Researcher: How does a binder grip a site where small, nonpolar prolines and alanines lie beside acidic loops? The target is a STAS/SEC14 domain-containing protein from Maricaulis.

Its sequence is: MYTEDGFELRPIGDTMEIYASGEQFHETRPPVIAAFQALTSRVPVTKVLCDVRLAAYILDPTELEMRARTTARALAGYRTALVCLANQHELMERTAGNIRSQGGTVELFSSKGAAREWLSGKDDCRSDAKAVSAV

The starting minibinder, of 88 residues, is: MKERRLKKRIERILKELDNYDEFIEELKKNSNFTKEELDEFISTIKFMYDLIKKHAKKGSIKSFYKAYRSYRAFERFIRFLRSLIAER

Predicted structure:
Amino acid sequence: MYTEDGFELRPIGDTMEIYASGEQFHETRPPVIAAFQALTSRVPVTKVLCDVRLAAYILDPTELEMRARTTARALAGYRTALVCLANQHELMERTAGNIRSQGGTVELFSSKGAAREWLSGKDDCRSDAKAVSAV
Amino acid sequence: MKERRLKKRIERILKELDNYDEFIEELKKNSNFTKEELDEFISTIKFMYDLIKKHAKKGSIKSFYKAYRSYRAFERFIRFLRSLIAER
Repeated sequence: MYTEDGFELRPIGDTMEIYASGEQFHETRPPVIAAFQALTSRVPVTKVLCDVRLAAYILDPTELEMRARTTARALAGYRTALVCLANQHELMERTAGNIRSQGGTVELFSSKGAAREWLSGKDDCRSDAKAVSAV
Repeated sequence: MKERRLKKRIERILKELDNYDEFIEELKKNSNFTKEELDEFISTIKFMYDLIKKHAKKGSIKSFYKAYRSYRAFERFIRFLRSLIAER
């Protein structure tokens, strides 16, 4: 697929799978948001898997904040797994913080396997009983 | 990339953008979209149209690259909308 535009939206079951690759610029964001909304209005998804491991974000601090806020607004109603590399963790935690502040559920992962397992809801009741690590 | 070739490509893109007014009318005639969906699609199309023109008018090589990237995102969005129209 073309890597300069580098964005794919795939509704699979109850999950929207999102893949970002190549350079990600601020000015190309609005059509992605509109497409996400159009797809989610037609397919009853409740979950998002967003894999950004192949992406490079070319954003200044103002653009980064705006992107985190617009992403959070779009994802606020979903259970979202963000799959990222270690060197992307700080950026993705900022996005996650914005999602949570809008009422969304989000966690970061280093692999799609772990992300898919968490999205299945396996940590809902059991994790609450065992997990003592605060965010 | 050569500035002259990029500028020529941007000029072609701007000519192709004039055809999207026709596409907007096609969207409006499609009974499968709600008014909210139509408003969102049309506002996005117009935003991207203005963004591409804004960057193209600045005339720097960096702005031409921004115009080109914006056009490619716009073109993919239009292709996506056409796929929605084709679904029955």

Modeller: It has to fit the nonpolar surface while accommodating the charges nearby. All the structures and binding effects we discuss are computed predictions, not measurements.

Researcher: The first trial is R69K, in the binder's helix 3. What happens?

Modeller: It scores above the start and becomes the best design so far. Lysine keeps arginine's contact with target F25 but loses the salt bridge to E27. Elsewhere, binder H55 gains a hydrogen bond to target E27, while binder Y65 gains one to target E23 and rests against F25. The smaller cationic group may let these neighbours settle into place.

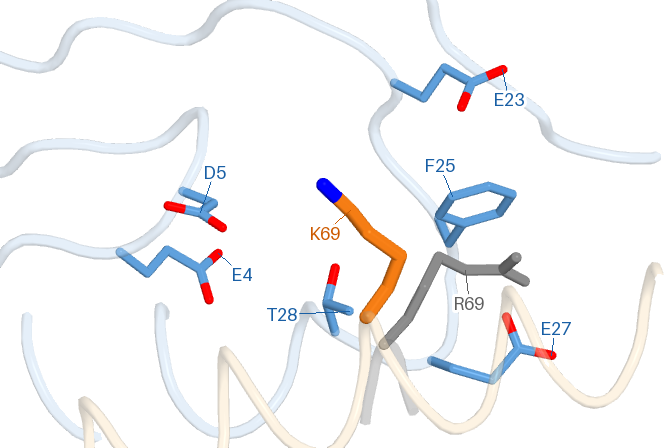
R69K near target E23, F25 and E27, with the old side chain gray, the new one orange and target residues blue. The close-ups each come from a single predicted structure, whose polar contacts are dashed; a bond that most other predictions lack is treated as absent in the text.

Researcher: With K69 carried forward, what about F77I in the same helix?

Modeller: Predicted affinity is far lower. Phenylalanine lies against target Y2, P31 and A34, whereas with isoleucine the binder has no reliable placement. A side chain without the flat ring probably cannot cover the same surface.

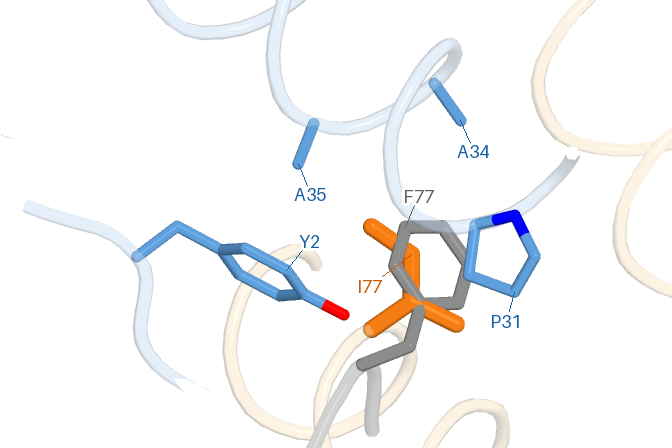
F77I with target Y2, P31, A34 and A35.

Researcher: And F80Y, a turn further along?

Modeller: It scores far below the best design so far. Phenylalanine meets target Y2, A35, A38 and L39, and with tyrosine the binding mode becomes uncertain. The added hydroxyl may lack room or a polar partner in this largely nonpolar patch.

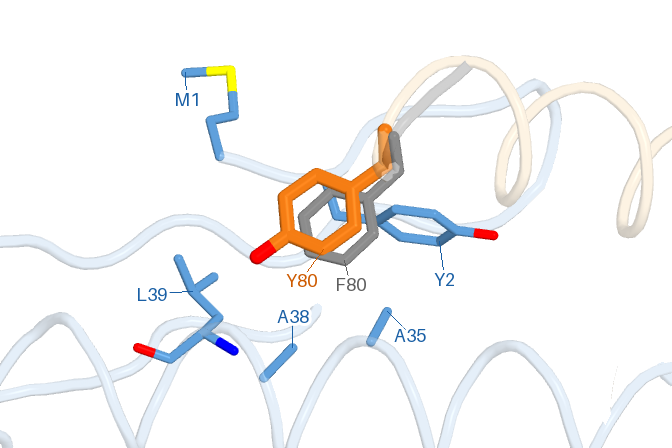
F80Y with target Y2, A35, A38 and L39.

Researcher: What does reversing a helix 3 charge with R72D do?

Modeller: Predicted affinity is about the same, so R72 stays. A salt bridge to target D5 gives way to two negative charges close together. That would normally be unfavorable, and the contacts don't explain the tolerance.

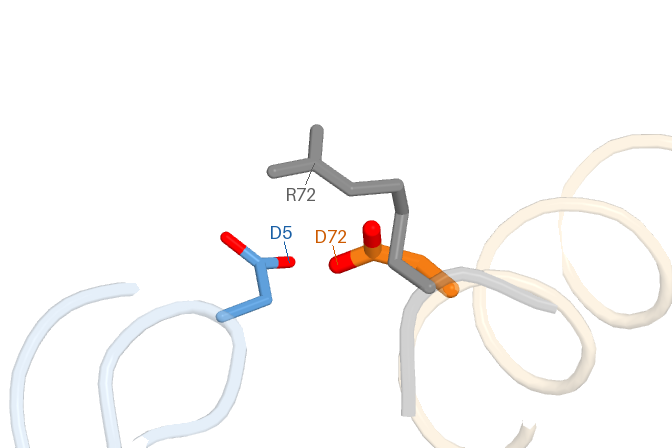
R72D beside target D5.

Researcher: How does T44L fare in helix 2?

Modeller: It is predicted to be harmless, though it isn't kept. Threonine touches target P30, P31 and A34, while leucine reaches only the prolines. Binder E37 also loses its hydrogen bond to target S41, and binder F47 and R76 part from target P30 and E4, respectively. Leucine's larger nonpolar surface may offset these losses.

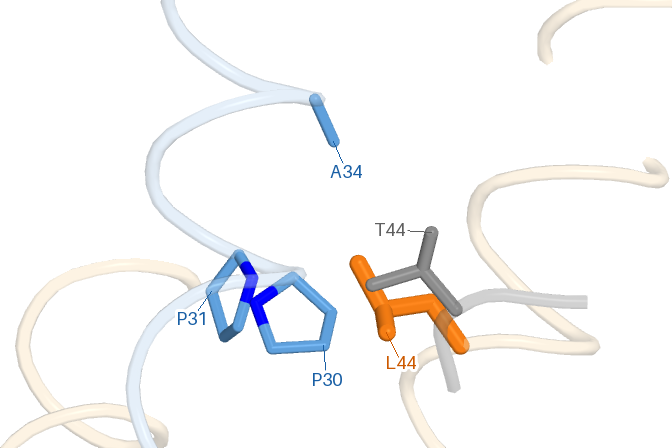
T44L with target P30, P31 and A34.

Researcher: What about Y65I, in helix 3?

Modeller: That design is predicted to bind more weakly. Tyrosine hydrogen-bonds to target E23 and leans on F25, but isoleucine makes no lasting contact. Losing both hydroxyl and ring is the likely cost, though this trial cannot separate them.

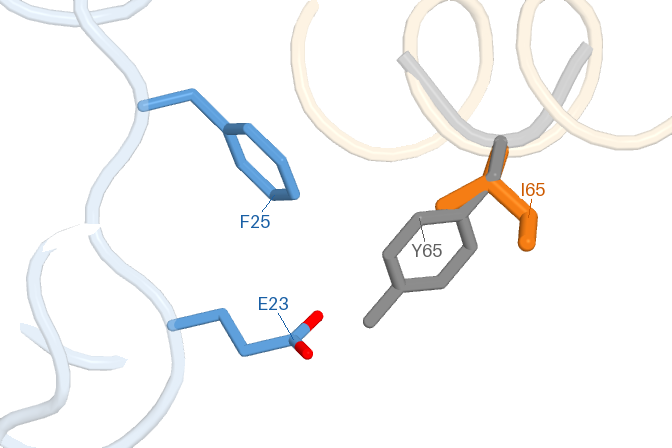
Y65I with target E23 and F25.

Researcher: Back in helix 2, what comes of T44W?

Modeller: It is far inferior by the score. Threonine's fit against target P30, P31 and A34 gives way to a complex that cannot be modelled with confidence. Since leucine is tolerated, some extra bulk seems acceptable, but the large, rigid indole probably exceeds the space.

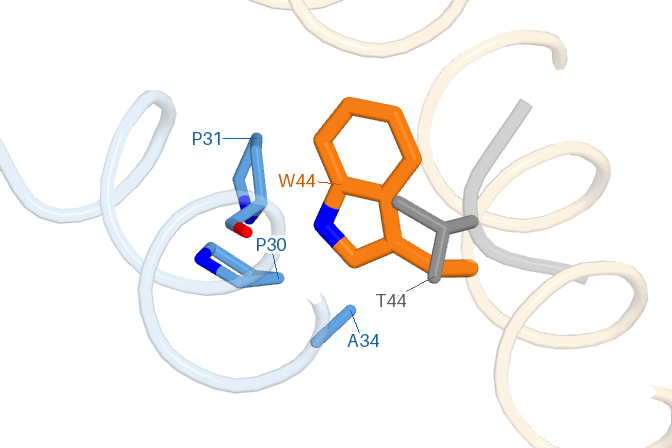
T44W with target P30, P31 and A34.

Researcher: And L84T, late in helix 3?

Modeller: The replacement is predicted to be very harmful. Leucine rests against target R42, and the threonine variant finds no dependable docking position. Arginine has a hydrocarbon stem beneath its charged tip, which leucine may cover better than a short, polar residue. Threonine is also less favorable in helices.

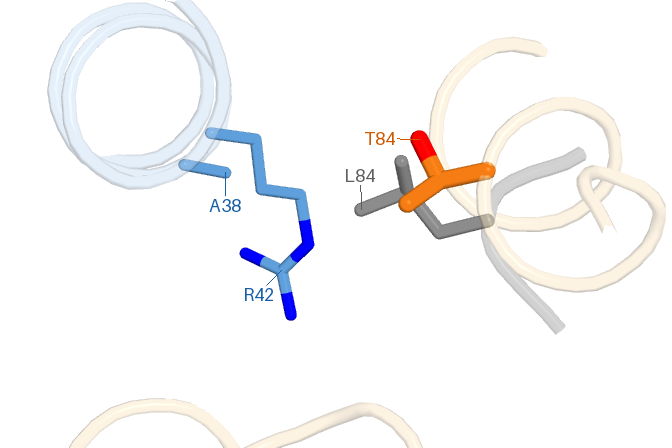
L84T with target A38 and R42.

Researcher: What does R72H do in that helix?

Modeller: It scores about level with the best design so far and isn't adopted. Histidine only grazes target D5, where arginine forms a salt bridge. Together with the aspartate result, this suggests that the bridge contributes little.

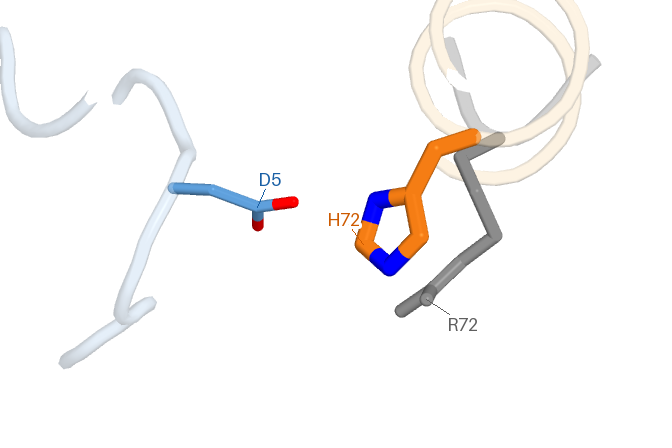
R72H beside target D5.

Researcher: How about F80A, also in helix 3?

Modeller: Binding is predicted to be much weaker, with no trustworthy arrangement of the complex. A methyl group presumably cannot span target Y2, A35, A38 and L39 as the ring does. Given the tyrosine result, both phenylalanine's size and its nonpolar edge appear to matter.

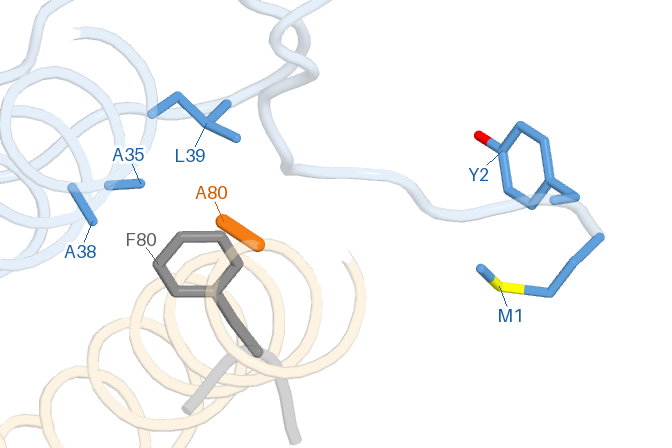
F80A with target Y2, A35, A38 and L39.

Researcher: What happens with F41M, in helix 2?

Modeller: Predicted affinity is lower. Phenylalanine sits against target A38, which methionine scarcely reaches, and binder R88 now comes near the similarly charged target R42. Looser packing, repulsion or both could be responsible.

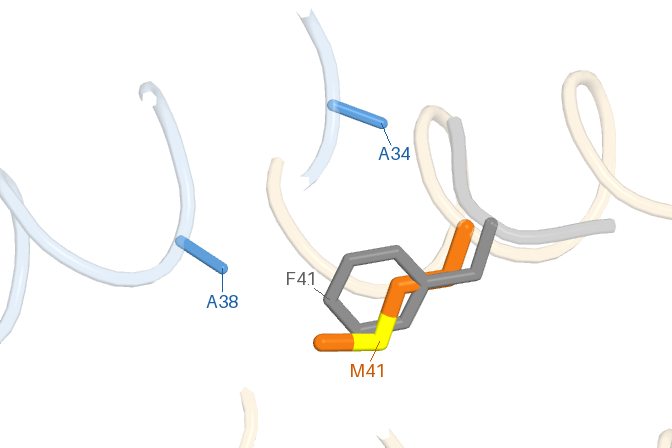
F41M with target A34 and A38.

Researcher: And F33L, in the loop before helix 2?

Modeller: The score hardly moves, so F33 stays. In this comparison both side chains only brush target R42, so there seems to be little interaction to lose by removing the ring.

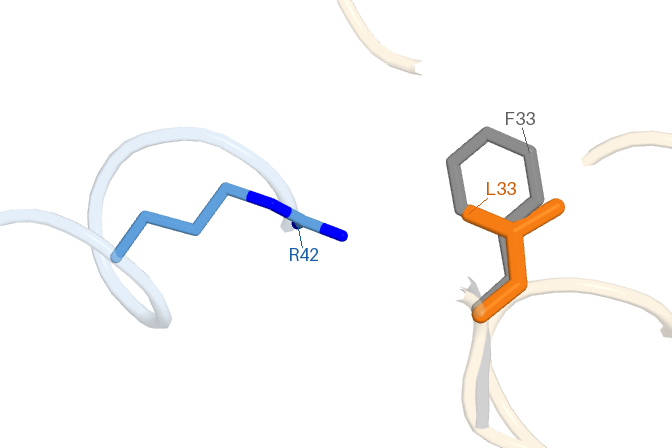
F33L beside target R42.

Researcher: Returning to helix 3, what does F77M do?

Modeller: It scores far below the best design so far. Phenylalanine covers target Y2, P31 and A34, but with methionine the binder's position on the target is uncertain. Neither this flexible chain nor branched isoleucine stands in for the ring, which suggests that its shape matters beyond simply being nonpolar.

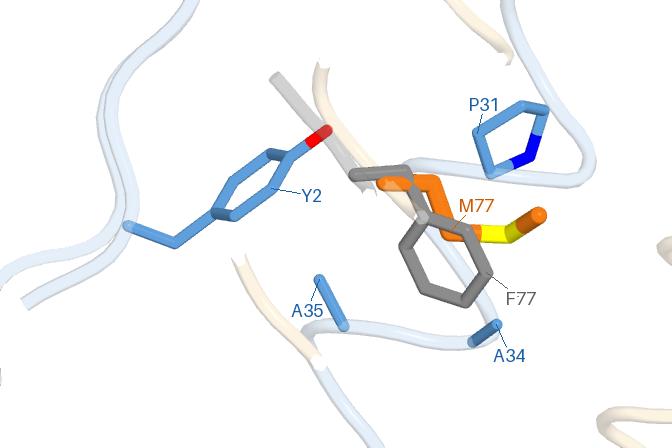
F77M with target Y2, P31, A34 and A35.

Researcher: What about E87R, near the binder's C terminus?

Modeller: It is predicted to be harmless, but isn't carried forward. Glutamate has no persistent partner on the target, and arginine makes only glancing contact with target M1. The position is probably too peripheral for its charge to matter much.

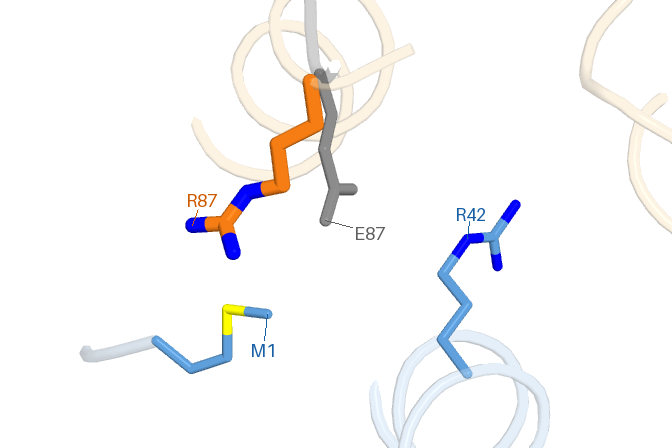
E87R with target M1 and R42.

Researcher: How does F47Y fare in helix 2?

Modeller: It is predicted to bind much more tightly and becomes the best design so far. The ring stays against target P30, and tyrosine adds a hydrogen bond to the backbone of target E27. Binder K69 gains a salt bridge to target E23, while binder Y65, K66 and R72 lose contacts with target F25, E27 and D5, respectively. The hydroxyl plausibly drives the gain by anchoring the target loop, though the other shifts may contribute.

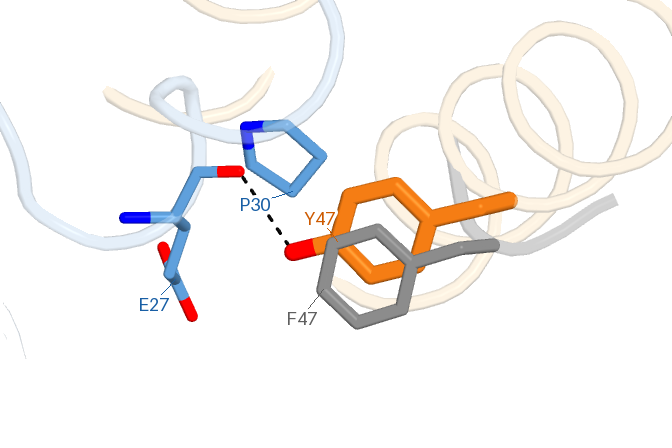
F47Y with target E27 and P30.

Researcher: With K69 and Y47 in place, what does R76A do in helix 3?

Modeller: Predicted affinity is essentially unchanged, so R76 stays. Arginine skims target D5 and G6, whereas alanine sits against E4. Binder F80 gains contact with target M1 and Y2, but binder K69 loses its salt bridges to target D5 and E23. These changes may roughly cancel.

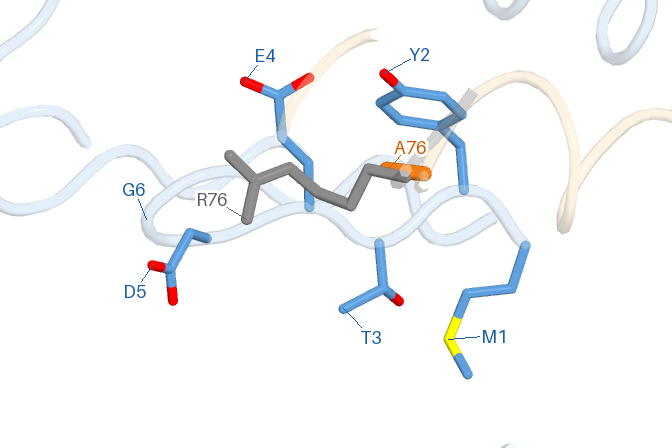
R76A with target E4, D5 and G6.

Researcher: Which design is best overall?

Modeller: The one carrying R69K and F47Y. It scores far above the start, and its interface is predicted with confidence.

Its sequence is: MKERRLKKRIERILKELDNYDEFIEELKKNSNFTKEELDEFISTIKYMYDLIKKHAKKGSIKSFYKAYKSYRAFERFIRFLRSLIAER

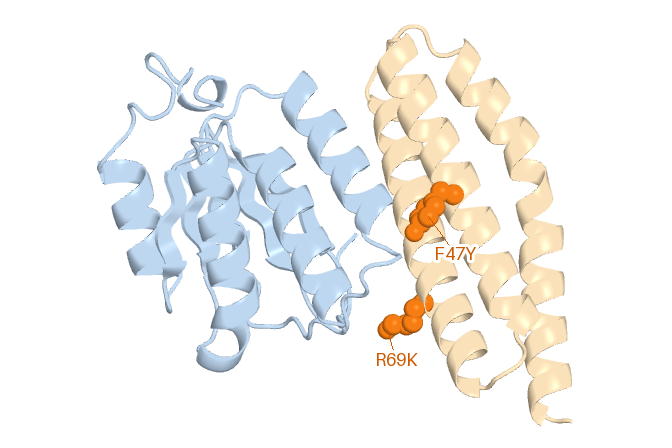
The whole final complex, with the target pale blue, the binder pale orange and the R69K and F47Y side chains as orange spheres.

Researcher: So what does this target want from a binder?

Modeller: The predictions favor nonpolar packing along the target's helix: binder F77 over target P31 and A34, F80 over A35, A38 and L39, F41 on A38, and L84 against R42. At the target's acidic loop they favor hydrogen-bond donors, with binder Y47 reaching the backbone of target E27 and binder Y65 reaching target E23. Lysine is preferred to arginine at binder position 69, where it ends up bridging target D5 and E23. Binder E37 and H55 add polar contacts, though no trial tests them directly.

Binder positions 33, 72, 76 and 87 tolerate the replacements tried, and position 44 accepts threonine or leucine. The predictions argue against tryptophan at 44, a short polar residue at 84, and giving up the rings at 41, 65, 77 or 80. They favor an added hydroxyl where it finds a partner, as at 47, and disfavor one in the nonpolar patch around 80.